The target was methylmalonyl-CoA epimerase from unclassified Candidatus Eisenbacteria, possibly one domain of it.

Target sequence: MSSRPTPRDPASGSRLSHIAIATPNADALAKTLVKALGGQPAGEELLDAGALRVVFVRVGTVMFELLEPRSPEHTVARFIEKRGAGLHHVSLEVPDVQRALDVARAAGAEAIDSAPRPGAHGSKVAFLHPKSFGGVLFEVSEPGEEA

The starting binder, a nanobody numbered straight along its chain: DVQLVESGGGLVQAGGSLRLSCAASGFTFSEVYLYWGRQAPGKGREWVSGIFSKPGYIAYASSVKGRFTISRDNAKNTLYLQMNNLKPEDTALYYCVKHEKDPDDEYRKKKVKAYWGQGTQVTVSS

This is the structural model for those sequences.
């Protein structure tokens, strides 16, 4: 009689990394998350050569990234202009962003990024176009090295 | 045709004030993000302040925050920049800017055509 346990296989690309919200005022939204939902401020970072300010707020087990564009040319500024402030993307943690891109394209999805690019906290990220995902922008994220 | 016509520049002493106007035509003014840029002699273009078409955000460059106020009057298709406590380093050609909307530019980094006028000169003497 075999007693070999099946190893727990971590689901590739199924762990939530963060939920991102596009906002013209990350400080005001962060205050609301703190006051109304018990959010805990978790710092901030400038990305994209200073064109994007990202404010981090943890609510329970969920990390929120509040995306405040600092340049009219940034895609998040164009998102706010076209679609308004609100939910921007859902990010899934994956072991390897390039492999996730390759798998997604083989399944018929369109990638926005042709290769991984730098994200928050030293991560590598890539976006998948929302037309393949019911209008939802998905990001795949490979975490950076722990500091 | 998109037209942006800036006015209200001039020579002013440090500490003084000016109000710039940008008259716009050729697009639905109330539905676009608009901003002021400036270019000092021998320098690159600098974003100064922007105002979103949807309710909410007005953004300022750190060098002008607290001194400049952007506003828009959708009934008059006019963008304004109130400049107070002017400094010699504010000396520049000021222009208003609209970017053309392009498919997927909210998701893809693209070089998108921009429209601006000839600008209005602001000169701040010490």

Everything here, structures and verdicts alike, was computed; no binding was measured.

### Y57E, D105W, R108D

In the binder's CDR2, Tyr57 hydrogen-bonded to the target's Pro24 backbone and packed on Pro24 and Asn25. In CDR3, Asp105 made a salt bridge with the target's Lys82, and Arg108 made one with its Glu110. The Y57E, D105W, R108D variant was predicted to lose much of its affinity for the target, so the starting design remained the running best. The new side chains had no reliable placement. R108D probably hurt by setting a negative charge near Glu110.

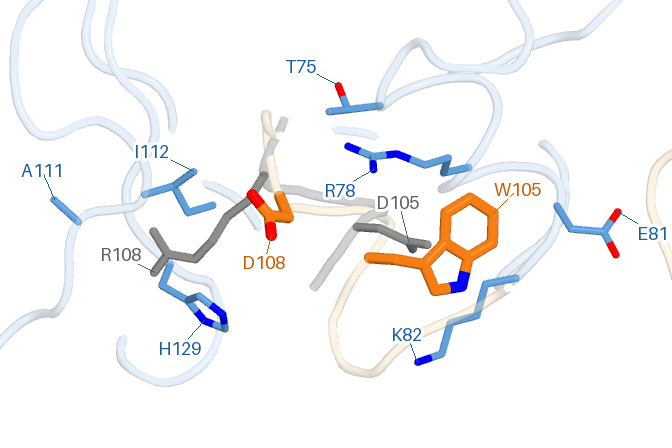
Binder edits D105W and R108D near target residues Arg78, Lys82 and Ile112, with old side chains gray, new ones orange and target residues blue. Each close-up shows one of several predicted models, with close polar atoms joined by dashes; the text follows the consensus of the predictions, so the two can differ.

### E31K, Y57F, E106D

Binder Glu31, in CDR1, only grazed the target's Glu81. Tyr57 held Pro24, as before. Glu106, in CDR3, made salt bridges with the target's Lys82 and Arg83 and packed on Arg78 and Phe79. In this binder, the three edits together were predicted to reduce binding sharply, and the starting design stayed in place. No new contacts could be trusted. Nor did the old ones explain the size of the drop: Asp106 kept the charge, and Phe57 kept the ring.

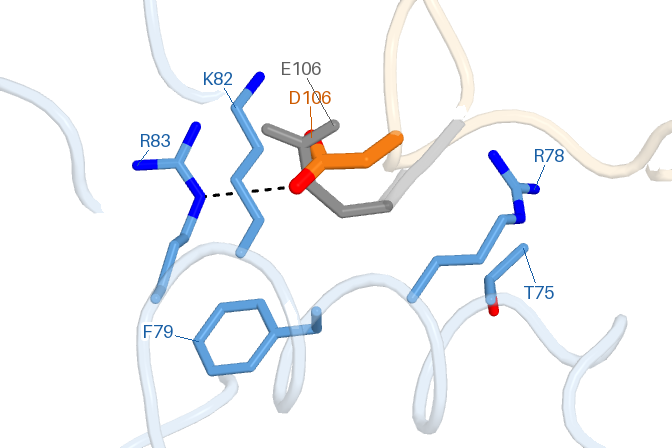
Binder edit E106D near target residues Arg78, Phe79, Lys82 and Arg83.

### F52P, D102Q, Y107I

Phe52, in the binder's CDR2, packed on the target's Pro24, Ala77 and Ile80. Asp102, in CDR3, reached Lys82 through its own backbone. Tyr107, also in CDR3, sat among the target's Phe79, Ile112, Pro130 and Leu137 and hydrogen-bonded to Arg83. F52P, D102Q and Y107I left the binder a plainly weaker one, by prediction, and the running best was unchanged. The new contacts were unclear. Ile107 has neither ring nor hydroxyl, which may have cost it both kinds of contact.

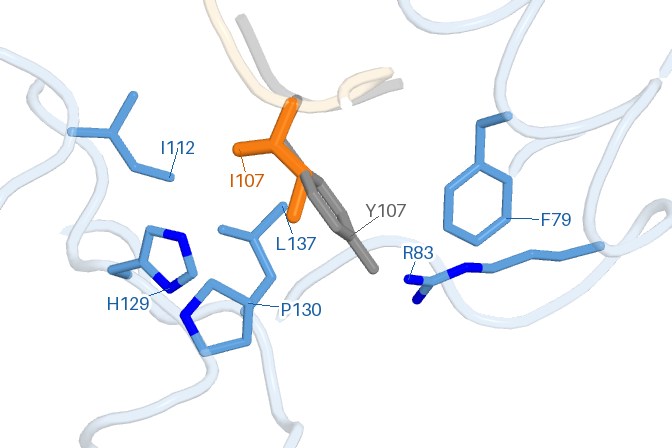
Binder edit Y107I near target residues Phe79, Arg83, Ile112, Pro130 and Leu137.

### Y35F, Y57R, D105R

Tyr35, in the binder's CDR1, packed on the target's Pro72. Tyr57 held Pro24, and Asp105 packed on Arg78 and bridged Lys82. This variant was predicted to lose a great deal of affinity for the target, and the starting design went forward again. The edited residues could not be placed with confidence. D105R likely swapped attraction for repulsion, putting a positive charge beside two others.

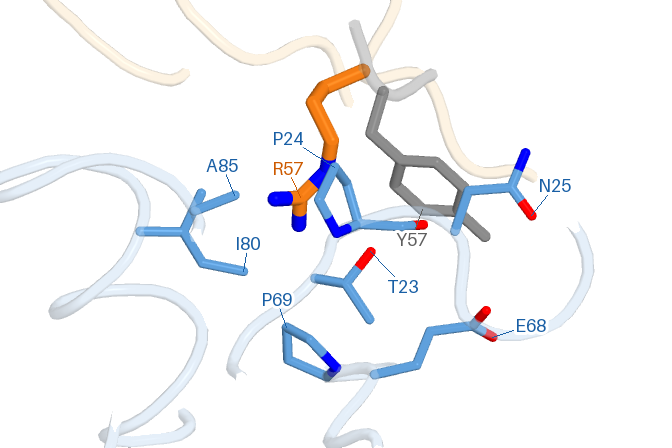
Binder edit Y57R, with the variant laid onto the earlier design's pose, near target residues Pro24, Asn25 and Ala85.

### Y57F, E106Y, K109R

Tyr57 and Glu106 had the contacts already described; Lys109, in the binder's CDR3, only brushed the target's Thr75. In this binder, the trio was predicted to reduce binding by a wide margin, so none of it was kept. The model gave no dependable new contacts. K109R preserved charge and Y57F preserved the ring, but the edits were never separated, and the contacts did not settle the cause.

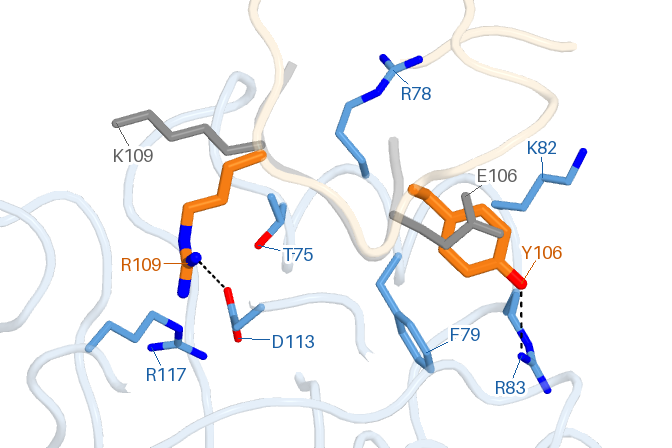
Binder edits E106Y and K109R near target residues Thr75, Arg78, Lys82 and Arg83.

### S53T, H99E, D105E

Ser53, in the binder's CDR2, hydrogen-bonded to the target's Glu81. His99, in CDR3, packed on the target's Glu73, and Asp105 bridged Lys82. S53T, H99E and D105E left the binder a much weaker one, as modelled, and the starting design held its place. Where the new side chains settled was uncertain. Glu99 would have brought a negative charge toward Glu73, a likely source of repulsion.

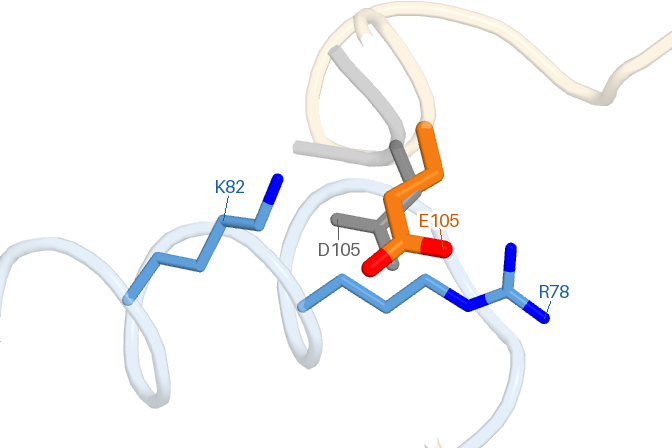
Binder edit D105E near target residues Arg78 and Lys82.

### Y35Q, F52N, K54F

Tyr35 packed on the target's Pro72, and Phe52 on its Pro24, Ala77 and Ile80. Lys54, in the binder's CDR2, made only light contact with Ile80 and Glu81. The variant was predicted to lose affinity for the target heavily, leaving the running best as it was. Its new contacts could not be read. Asn52 was probably too small and polar for that largely nonpolar patch.

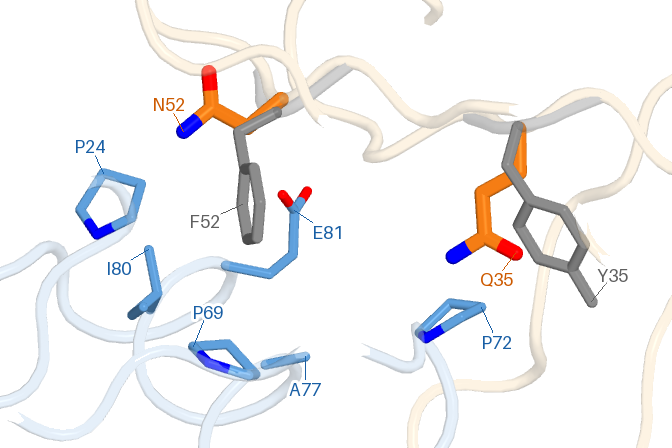
Binder edits Y35Q and F52N, with the variant laid onto the earlier design's pose, near target residues Pro24, Pro72, Ala77 and Ile80.

### D105G, E106P, K110V

Asp105 and Glu106 both bridged the target's Lys82, and Glu106 also bridged Arg83. Lys110, in the binder's CDR3, had no steady partner. In this binder, the three edits were predicted to reduce binding greatly, and all were dropped. No firm new contacts emerged. Gly105 has no side chain with which to replace the lost salt bridge, a probable cost.

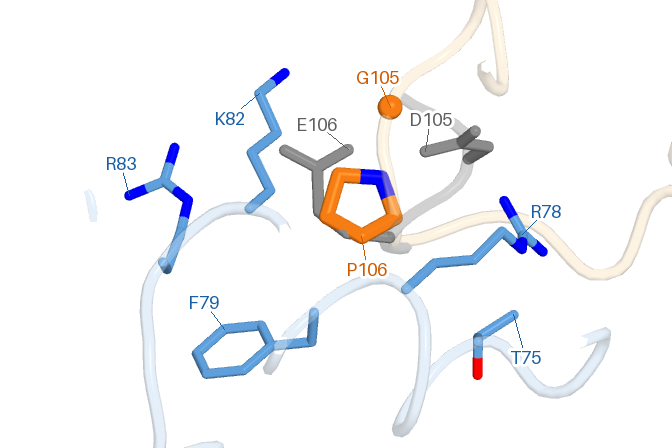
Binder edits D105G and E106P near target residues Arg78, Phe79, Lys82 and Arg83.

### D102G, D104N, Y107R

Asp102 held Lys82 through its backbone. Asp104, in the binder's CDR3, hydrogen-bonded to the target's His129 but sat near the like-charged Glu110. Tyr107 filled its mostly nonpolar site. D102G, D104N and Y107R left the binder a far weaker one, by prediction, and the starting design was still the one to beat. The variant's contacts were too uncertain to use. Arg107 would have put a positive charge close to the target's Arg83, which probably counted against it.

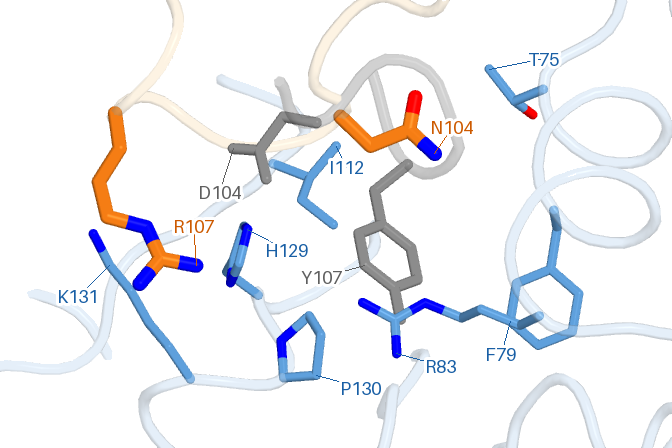
Binder edits D104N and Y107R, with the variant laid onto the earlier design's pose, near target residues Phe79, Arg83, His129 and Pro130.

### Y57L, H99R, E106P

Tyr57 held the target's Pro24 and Asn25, His99 packed on Glu73, and Glu106 bridged Lys82 and Arg83. This variant was predicted to gain a great deal of affinity for the target. It became the running best, and all three edits were carried forward.

Leu57 packed on the target's Pro24, Gly84 and Ala85, Arg99's side chain hydrogen-bonded to Pro72's backbone, and Pro106 packed on Arg78 and Lys82. Elsewhere, binder Asp104 lost both its hydrogen bond to His129 and its unfavorable closeness to Glu110. Arg99's positive charge may have suited the area around Glu73, but the credit cannot be divided among the three.

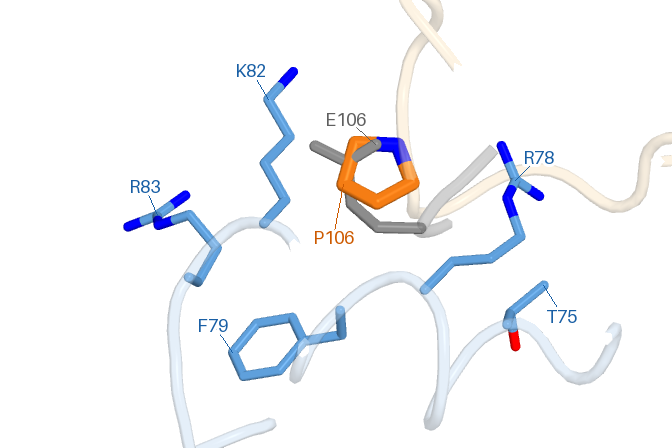
Binder edit E106P near target residues Arg78, Phe79, Lys82 and Arg83.

### F52Y, R99H, D104L

In the new running best, Phe52 packed on the target's Ala77, Ile80 and Glu81, Arg99 held Pro72's backbone, and Asp104 scarcely met Lys82. In this binder, the trio was predicted to reduce binding severely, so Phe52, Arg99 and Asp104 stayed. The replacements had no trustworthy positions. R99H restored the starting residue, whose shorter side chain may not have reached Pro72's backbone.

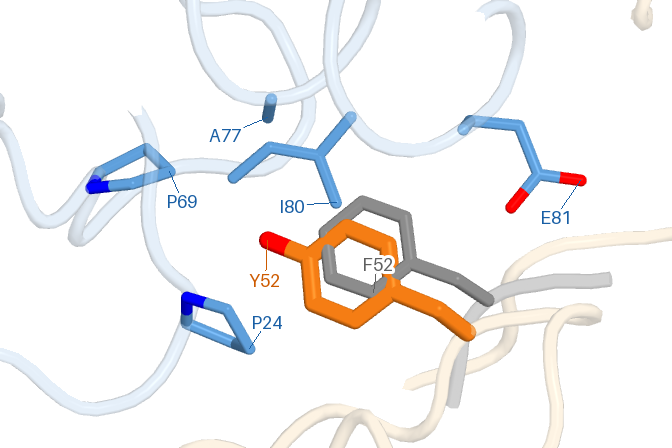
Binder edit F52Y near target residues Pro24, Ala77, Ile80 and Glu81.

### Y33T, S53F, I58L

Tyr33, in the binder's CDR1, packed on the target's Pro72 and Glu81. Ser53 hydrogen-bonded to Glu81 through both backbone and side chain, while Ile58, in CDR2, just grazed Pro24. Y33T, S53F and I58L left the binder a far weaker one, according to the model, and the running best stood. New contacts were not resolved. Thr33 lacks the broad ring that had covered Pro72, a likely loss.

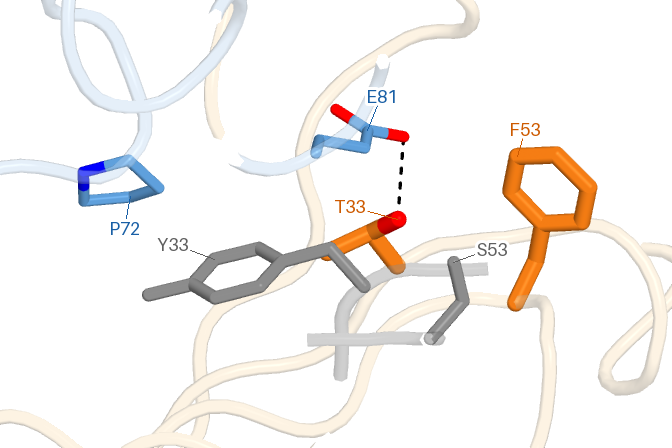
Binder edits Y33T and S53F near target residues Pro72 and Glu81.

### F52M, L57M, D105P

Phe52 and Leu57 covered nonpolar parts of the target, including Ala77, Ile80, Pro24 and Ala85. Asp105 now hydrogen-bonded to the target's His129 and packed on it. The variant was predicted to lose affinity for the target by a large margin, and nothing was carried forward. Its side chains were not placed reliably. Pro105 has no polar side chain to replace Asp105's, which may have mattered.

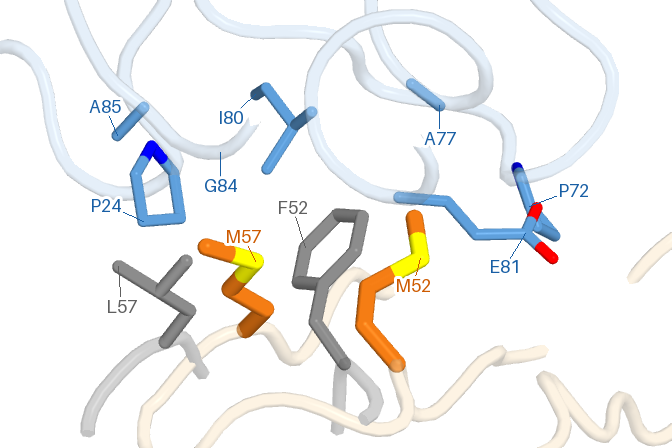
Binder edits F52M and L57M near target residues Pro24, Ala77, Ile80 and Ala85.

### V32K, Y33K, P106Q

Val32, in the binder's CDR1, lightly touched the target's Glu81. Tyr33 packed on Pro72 and Glu81, and Pro106 on Arg78 and Lys82. In this binder, these edits were predicted to reduce binding strongly, and the running best carried on. No new contact was dependable. Even with Glu81 nearby to attract a lysine, losing Tyr33's ring against Pro72 was probably costly.

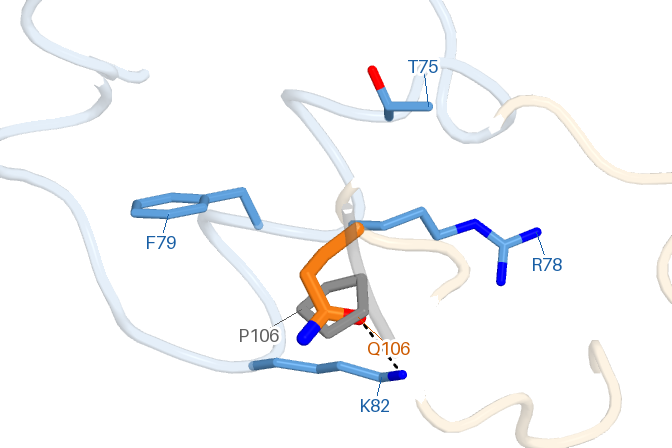
Binder edit P106Q near target residues Arg78, Phe79 and Lys82.

### F52Y, D104Y, R108S

Phe52 packed on the target's Ala77, Ile80 and Glu81, Asp104 scarcely met Lys82, and Arg108 bridged Glu110. F52Y, D104Y and R108S left the binder a much weaker one, by prediction, so the running best kept its original residues. The new arrangement was unclear. Ser108 has no charge to pair with Glu110, which offers a simple partial explanation.

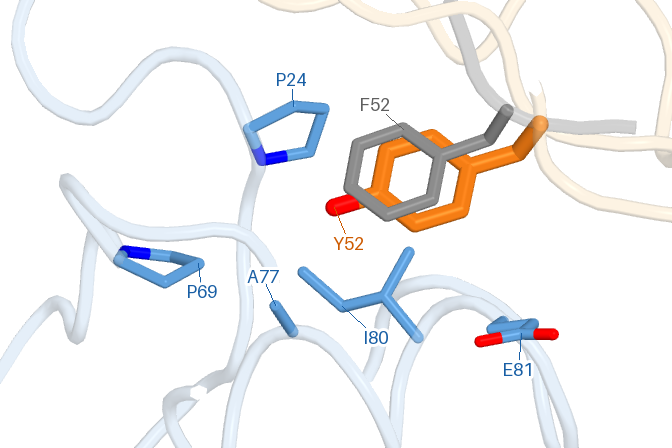
Binder edit F52Y near target residues Pro24, Ala77, Ile80 and Glu81.

### F52H, D105F, Y107L

Phe52 sat on the target's Ala77 and Ile80, Asp105 hydrogen-bonded to His129, and Tyr107 packed on Phe79, Pro130 and Leu137 while hydrogen-bonding to Arg83. This variant was predicted to lose affinity for the target substantially, and the running best was retained. Its contacts remained unsettled. Leu107 was still nonpolar but had no hydroxyl for Arg83, a probable part of the loss.

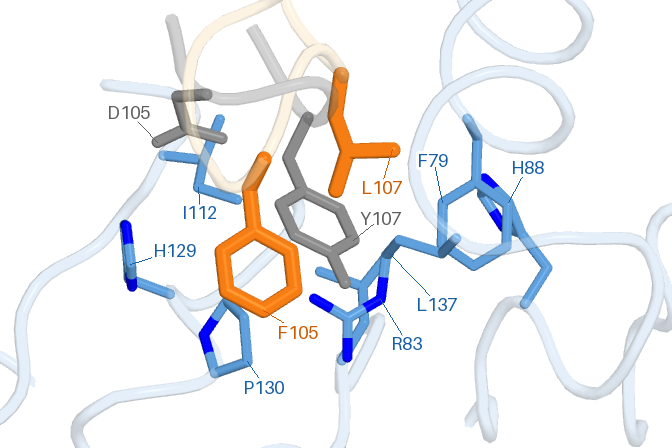
Binder edits D105F and Y107L near target residues Phe79, Arg83, His129 and Leu137.

### I58Q, D102E, P103N

Ile58 only grazed the target's Pro24. Asp102 had no steady partner in the running best, and Pro103, in the binder's CDR3, barely met Lys82. In this binder, the three edits together were predicted to boost binding, a plain gain rather than a large one. They were kept, making this the new running best.

Glu102 formed a salt bridge with the target's Arg78 and packed on Arg78 and Lys82. Gln58 and Asn103 still made only slight contact. Glutamate's extra length probably helped it reach Arg78, though the edits were not tested singly.

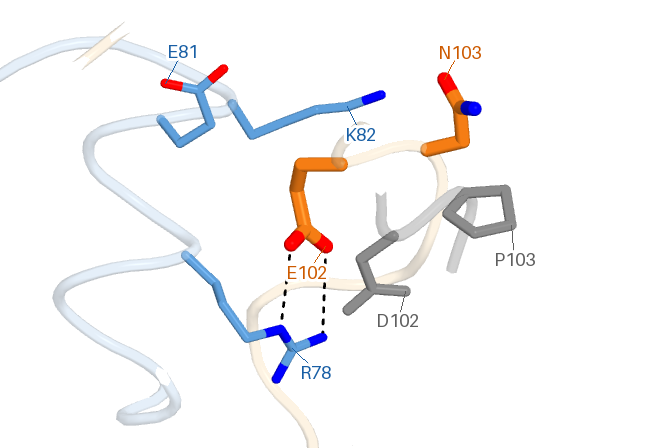
Binder edits D102E and P103N near target residues Arg78, Glu81 and Lys82.

### The final design

That last variant finished as the overall best, predicted to bind far better than the start. It carried Y57L, I58Q, H99R, D102E, P103N and E106P.

Final sequence: DVQLVESGGGLVQAGGSLRLSCAASGFTFSEVYLYWGRQAPGKGREWVSGIFSKPGLQAYASSVKGRFTISRDNAKNTLYLQMNNLKPEDTALYYCVKREKENDDPYRKKKVKAYWGQGTQVTVSS

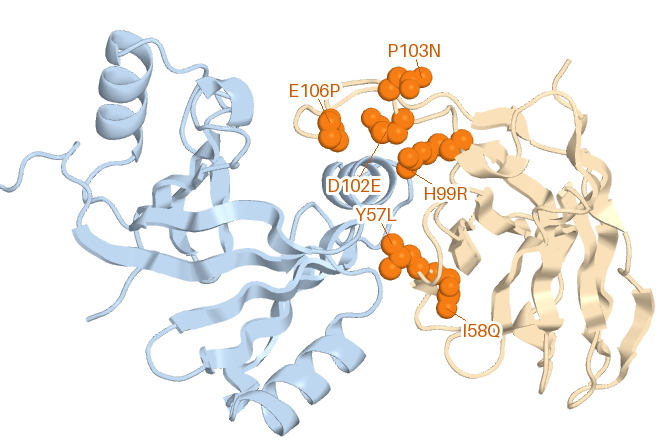
The whole final complex, with the target pale blue, the binder pale orange and the side chains changed from the start shown as orange spheres.

### What this target wants from a binder

The predictions favor aromatic side chains at three binder positions: Tyr33 over the target's Pro72, Phe52 over Ala77 and Ile80, and Tyr107 among Phe79, Ile112, Pro130 and Leu137, with a hydroxyl for Arg83. Every edit to these came in a losing group, even the mild F52Y, though always with other edits.

Charge should oppose charge. The predictions favor Arg108 facing Glu110 and Glu102 facing Arg78, and they favor keeping Asp105, which met Lys82 at first and His129 later. They argue against a negative residue at 108 or 99, and against a positive one at 105 or 107.

Leu57 and Arg99 belonged to the large gain, so a nonpolar residue and a long, positive one look suitable there, without proof for either alone. Position 106 is less certain: proline appeared in both a losing and a winning group, so its effect seems to depend on its companions.